Interviewer: The target is HPr, the phosphocarrier protein of the bacterial phosphotransferase system, from Eubacteriales.

Its sequence: MERKVTIVNASGLHARPAGMFVKKASEFKSSVEIEFNGKKINAKSIMGVMSLGLAKGNEIKIIANGEDAQSALDALVALVESGFGE

The starting nanobody: QVQLQESGGGLVQAGGSLRLSCAASGNTFGILEMGWYRQAPGKEREFVASIKWFGSTDYADSVKGRFTISRDNAKNTVYLQMNSLKPEDTAVYYCAVIRYGPVDPNELNLYWGQGTQVTVSS

Where is the site?

Designer: On a mostly helical face, around target S45, I46 and M47, extending toward G19 and K23. Every structure and outcome here is computed, with no experimental support. Nanobody numbering is sequential, and each variant builds on, and is compared with, the best design so far.

Interviewer: First, the binder gets K to R at position 52, A to W at 96, I to Y at 98 and N to G at 106. K52 hydrogen-bonds to target K44's backbone, I98 packs against target I46 and M47, and the others make glancing contacts. What's that likely to do to binding?

Designer: Likely diminish it. No reliable pose emerges. Two added aromatics may crowd target M47.

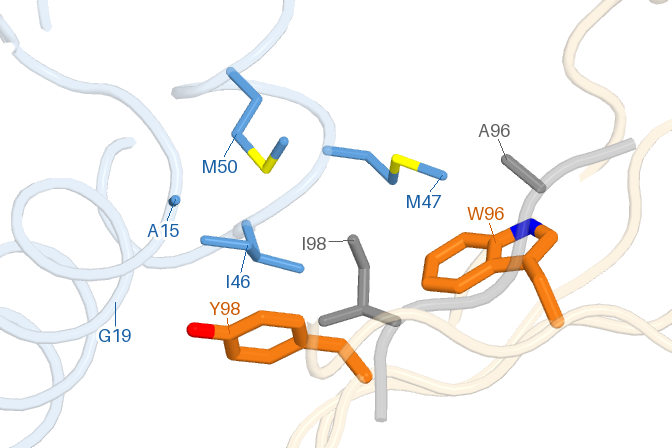
I to Y at 98 and A to W at 96 near target I46 and M47, with old side chains gray, new ones orange and target residues blue. Dashes in these pictures mark polar contacts in a single prediction; the text follows the consensus of the predictions, so the two can differ.

Interviewer: Try M to S at position 34 and D to G at 58. M34 grazes target M47; D58 rests against target N42 and S45. Is this variant predicted to bind more strongly?

Designer: No, it's predicted to be weaker, without a dependable pose. Glycine may forfeit D58's contacts, or serine may loosen the nanobody's core.

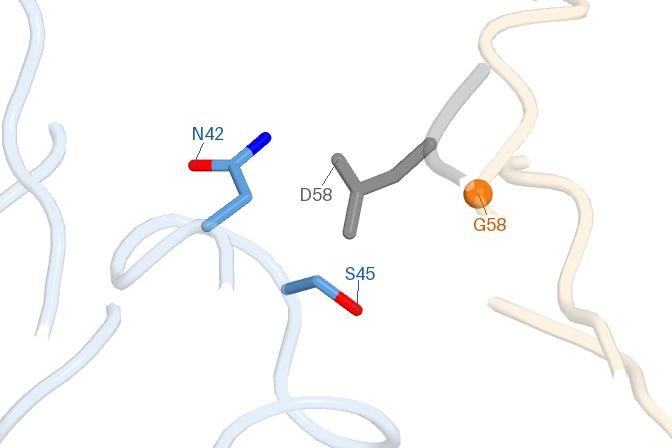
D to G at 58, with target N42 and S45.

Interviewer: Take N to D at position 106 and L to F at 108. N106 brushes target R16; L108 contacts target A15 and I46. Is affinity expected to rise or fall?

Designer: It likely rises, and both mutations stay. D106 forms a salt bridge with target K23, while F108 covers target G19 and I46. Glycine's lack of a side chain plausibly leaves room for the ring.

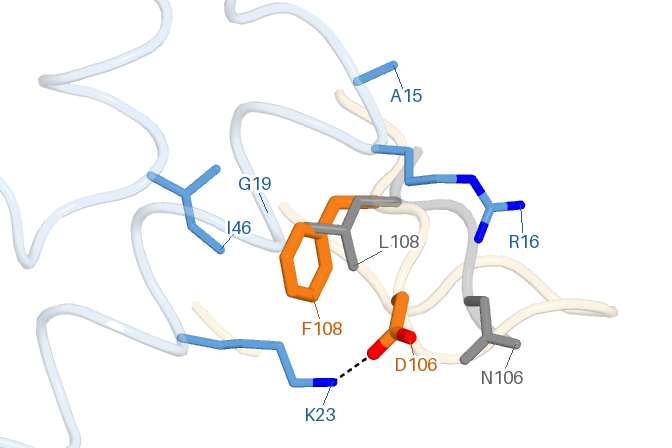
L to F at 108 and N to D at 106, with target G19, K23 and I46.

Interviewer: Next, L to Y at position 32 and I to V at 98. L32 skims target I46; I98 meets target I46 and M47. True or false: this variant would outperform the best design so far.

Designer: True, by prediction, so both carry forward. V98 keeps those contacts. Y32 lies against target I46 and hydrogen-bonds to target K44's backbone, suggesting a spot suited to a ring with a hydroxyl.

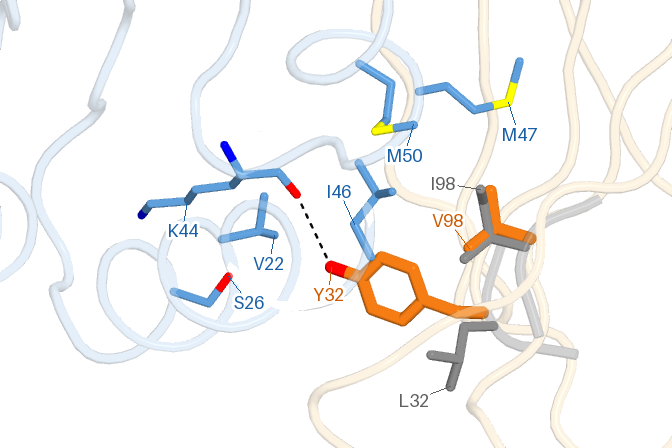
I to V at 98 and L to Y at 32, with target K44, I46 and M47.

Interviewer: Consider Y to F at position 32, E to Y at 33, D to N at 106 and F to L at 108. Y32, D106 and F108 hold those new contacts; E33 hydrogen-bonds to target S45 and the backbone of I46 and M47. Favourable or unfavourable?

Designer: Strongly unfavourable, as modelled. The nanobody adopts a different pose, with F32 and L108 against target F84, probably because several anchors vanish together.

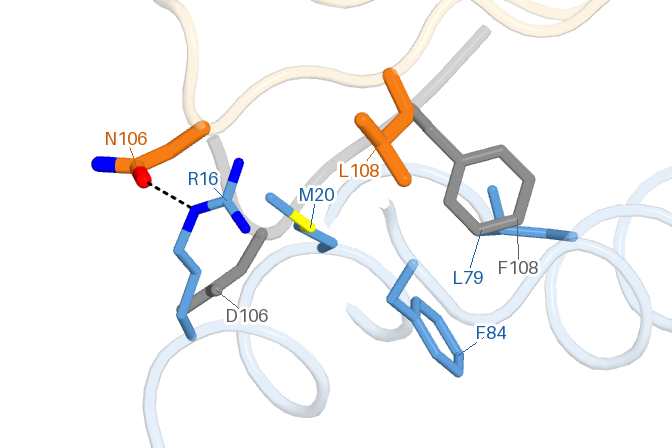
F to L at 108 and D to N at 106, with the old binder laid onto the new pose near target R16, M20 and F84.

Interviewer: Only E to Y at position 33 and F to L at 108, then, replacing that hydrogen-bonding glutamate and the ring over target G19. Is the target expected to be bound less tightly?

Designer: Yes, far less tightly, predictions say, with no credible pose. Glutamate's carboxylate can accept several hydrogen bonds from backbone amides and serine, which tyrosine probably cannot match.

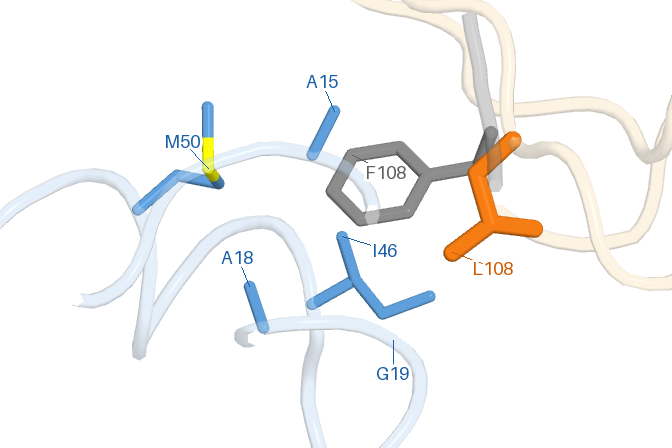
F to L at 108, laid onto the earlier pose near target G19 and I46.

Interviewer: What about D to E at position 58 and D to N at 106? D58 hydrogen-bonds to target N42; D106 touches target M20 and pairs with K23.

Designer: Predicted binding diminishes. E58 retains its bond, but N106 offers target K23 only a neutral hydrogen bond. The missing charge may be the cost.

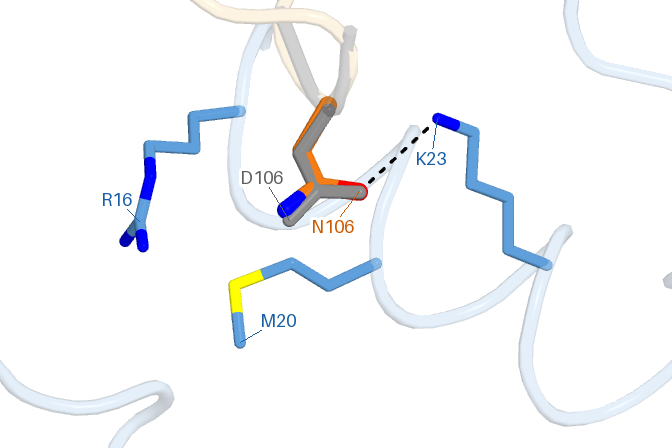
D to N at 106, with target M20 and K23.

Interviewer: Now Y to V at position 32 and G to A at 35. Y32 engages target K44 and I46; G35 grazes target M47. Is stronger binding predicted?

Designer: No, it's modelled as much weaker. V32 hardly reaches target I46. A35 presses against target M47, while binder Y37 loses its hydrogen bond there and binder F47 its packing, so even a methyl may crowd that pocket.

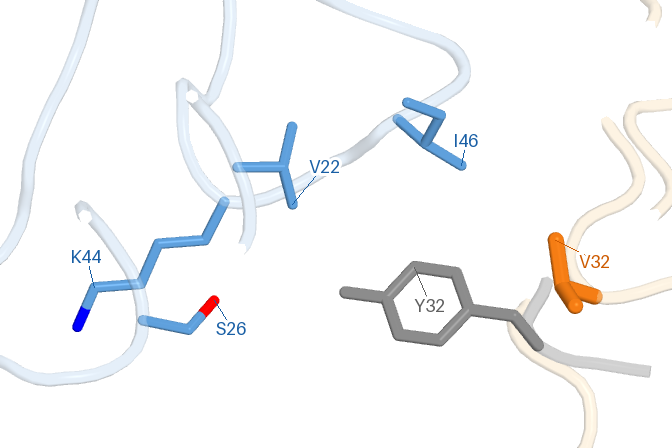
Y to V at 32, with target K44 and I46.

Interviewer: Assess K to R at position 52 with Y to W at 100. K52 bonds to target K44's backbone; Y100 has no lasting contact. Gain or loss?

Designer: A predicted gain in affinity, and both are kept. R52 leans on target S45, and W100 spans target G19, K23 and I46. That added nonpolar coverage may outweigh losing binder D106's salt bridge.

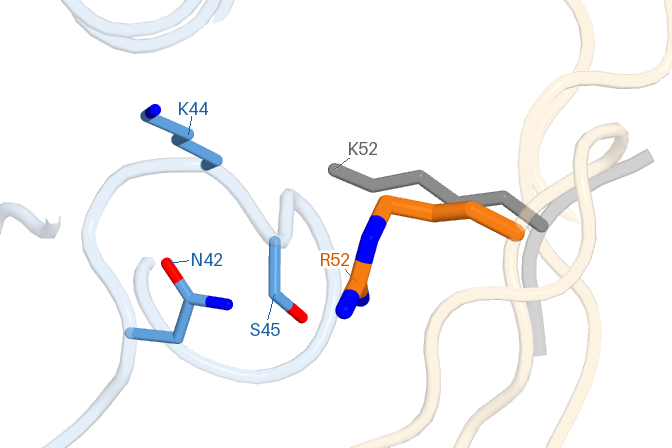
K to R at 52, with target K44 and S45.

Interviewer: Then D to S at position 58 and V to R at 103. D58 bonds to target N42; V103 has no stable contact. True or false: this would do better.

Designer: False, a predicted tie, so neither stays. S58 preserves the bond and R103 finds no steady partner. Position 58 apparently needs no charge.

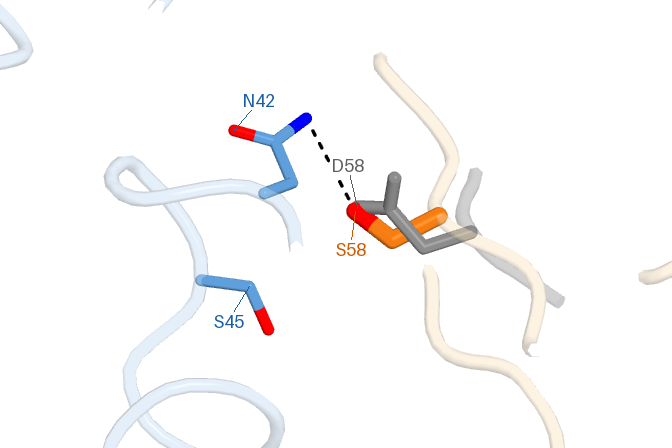
D to S at 58, with target N42 and S45.

Interviewer: How about S to R at position 50 and D to N at 58, which contact target M47 and N42 respectively? Favourable or unfavourable?

Designer: Very unfavourable in the prediction, which finds no convincing pose. Since 58 tolerates serine, I suspect the long, charged arginine beside target M47.

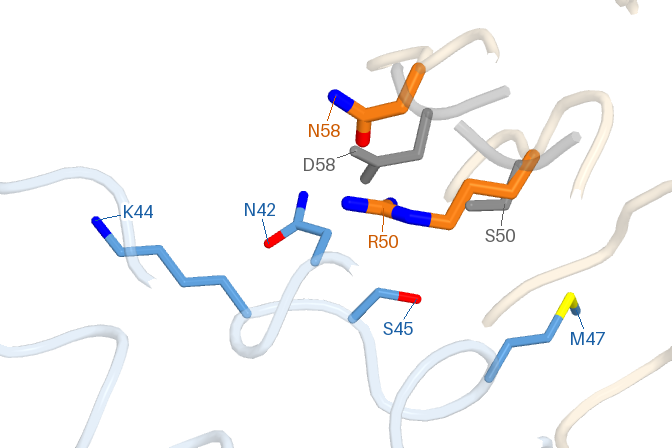
S to R at 50 and D to N at 58, with target N42 and M47.

Interviewer: Take F to S at position 29, W to Y at 53, G to S at 101 and D to T at 104. Only D104 has a steady contact, a salt bridge with target R16. Is the modelled binding less tight?

Designer: No, it's predicted tighter, and all four stay. None contacts the target steadily, so direct contacts don't explain it. Binder D106 regains its salt bridge with target K23, perhaps through a loop shift.

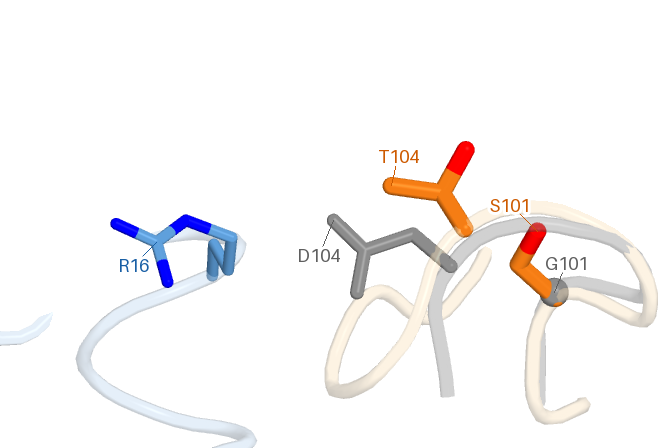
D to T at 104 and G to S at 101, with target R16.

Interviewer: Next, Y to F at position 32, R to L at 52, S to G at 101 and F to L at 108. Y32 contacts target V22, K44 and I46; R52 meets target S45; S101 has no steady partner; F108 covers target A15, A18, G19, I46 and M50. The likely effect?

Designer: Greatly diminished predicted binding. L52 touches target K44 and S45, but F32 loses the hydrogen bond and L108 merely brushes target M50. Both the hydroxyl and the ring may matter.

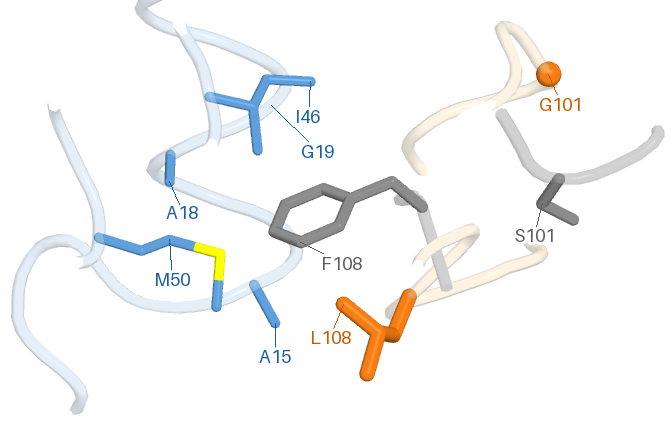
F to L at 108 and S to G at 101, with target G19, I46 and M50.

Interviewer: Try Y to I at position 32 and E to R at 33, whose current residues hydrogen-bond along target K44 to M47. Is this variant predicted to bind more strongly?

Designer: No, it's predicted to be far weaker, with no trustworthy pose. Arginine donates hydrogen bonds where this stretch seems to want an acceptor, and isoleucine lacks tyrosine's hydroxyl.

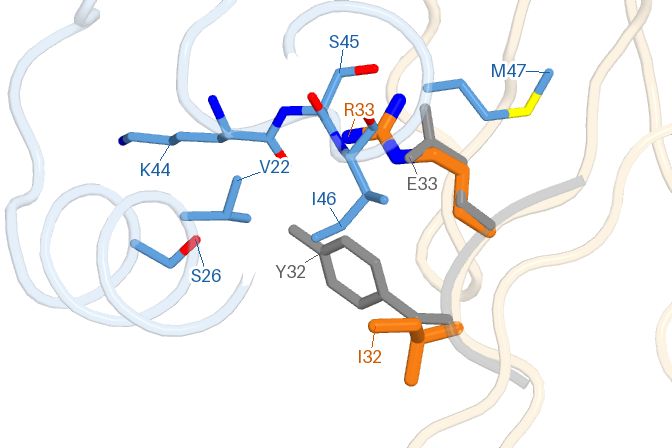
E to R at 33 and Y to I at 32, laid onto the earlier pose near target K44 through M47.

Interviewer: On this newer design, take E to Y at position 33 and F to L at 108 again. E33 grips target S45 to M47; F108 covers the patch around target G19. Gain or loss?

Designer: A large predicted loss, again without a reliable pose. The intervening improvements apparently cannot compensate, though each mutation's share is unknown.

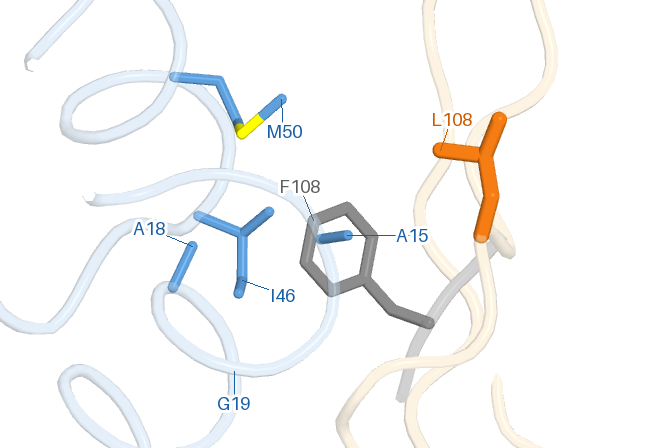
F to L at 108, laid onto the earlier pose near target A18, G19 and M50.

Interviewer: Consider Y to R at position 32 and S to I at 50. Y32 contacts target V22, K44 and I46; S50 adjoins target M47. True or false: this would do better.

Designer: False, it's predicted to underperform badly. R32 scarcely touches target I46. I50 contacts target M47 while binder F47 loses it, suggesting crowding.

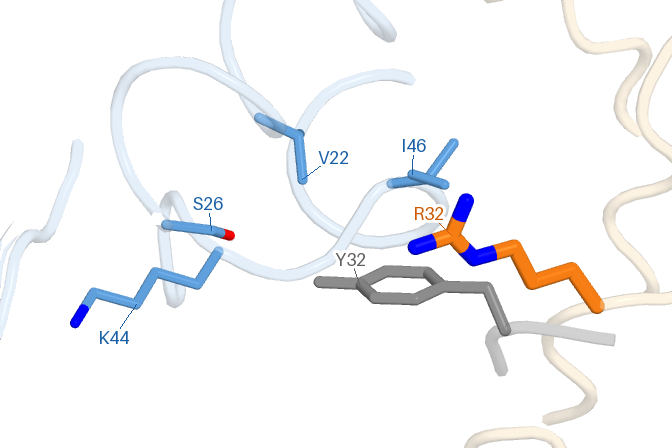
Y to R at 32, with target V22, K44 and I46.

Interviewer: And E to D at position 33 with D to T at 106? E33 bonds to target S45 through M47; D106 pairs with target K23. Favourable or unfavourable?

Designer: Unfavourable, as computed. D33 packs against target I46 and M47 without those hydrogen bonds, probably being too short. T106 touches target K23 without a salt bridge, and binder Y32 loses its contacts.

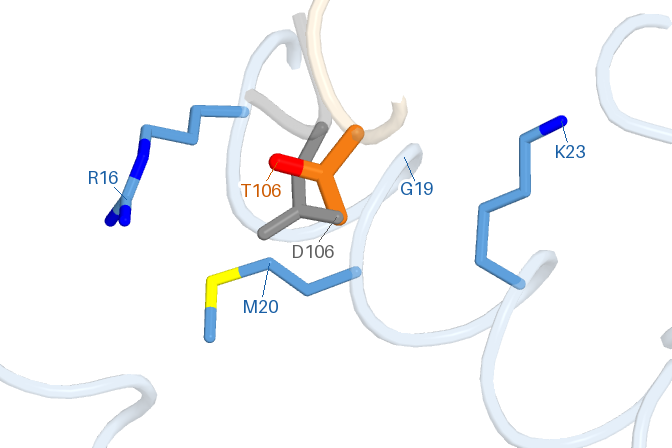
D to T at 106, with target G19, M20 and K23.

Interviewer: Which design is best overall?

Designer: The variant that introduces S29, Y53, S101 and T104, predicted to bind far better than the start, with a confident interface.

Its sequence: QVQLQESGGGLVQAGGSLRLSCAASGNTSGIYEMGWYRQAPGKEREFVASIRYFGSTDYADSVKGRFTISRDNAKNTVYLQMNSLKPEDTAVYYCAVVRWSPVTPDEFNLYWGQGTQVTVSS

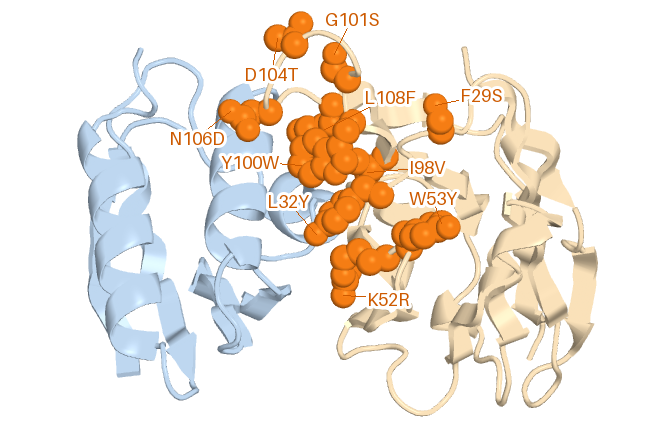
The final complex, target pale blue and binder pale orange, with side chains that differ from the start as orange spheres.

Interviewer: What does this target want?

Designer: Mutations come in groups, so individual roles are inferred. The predictions favor binder E33 hydrogen-bonding along target S45 to M47, and Y32 reaching target K44's backbone. They favor aromatic W100 and F108 over target G19 and I46, acidic D106 facing target K23, and a polar residue at 58 for target N42. Target M47 seems best housed by binder Y37 and F47 alongside small G35, S50 and A96. The predictions argue against crowding that pocket, shortening or replacing E33, and removing those rings.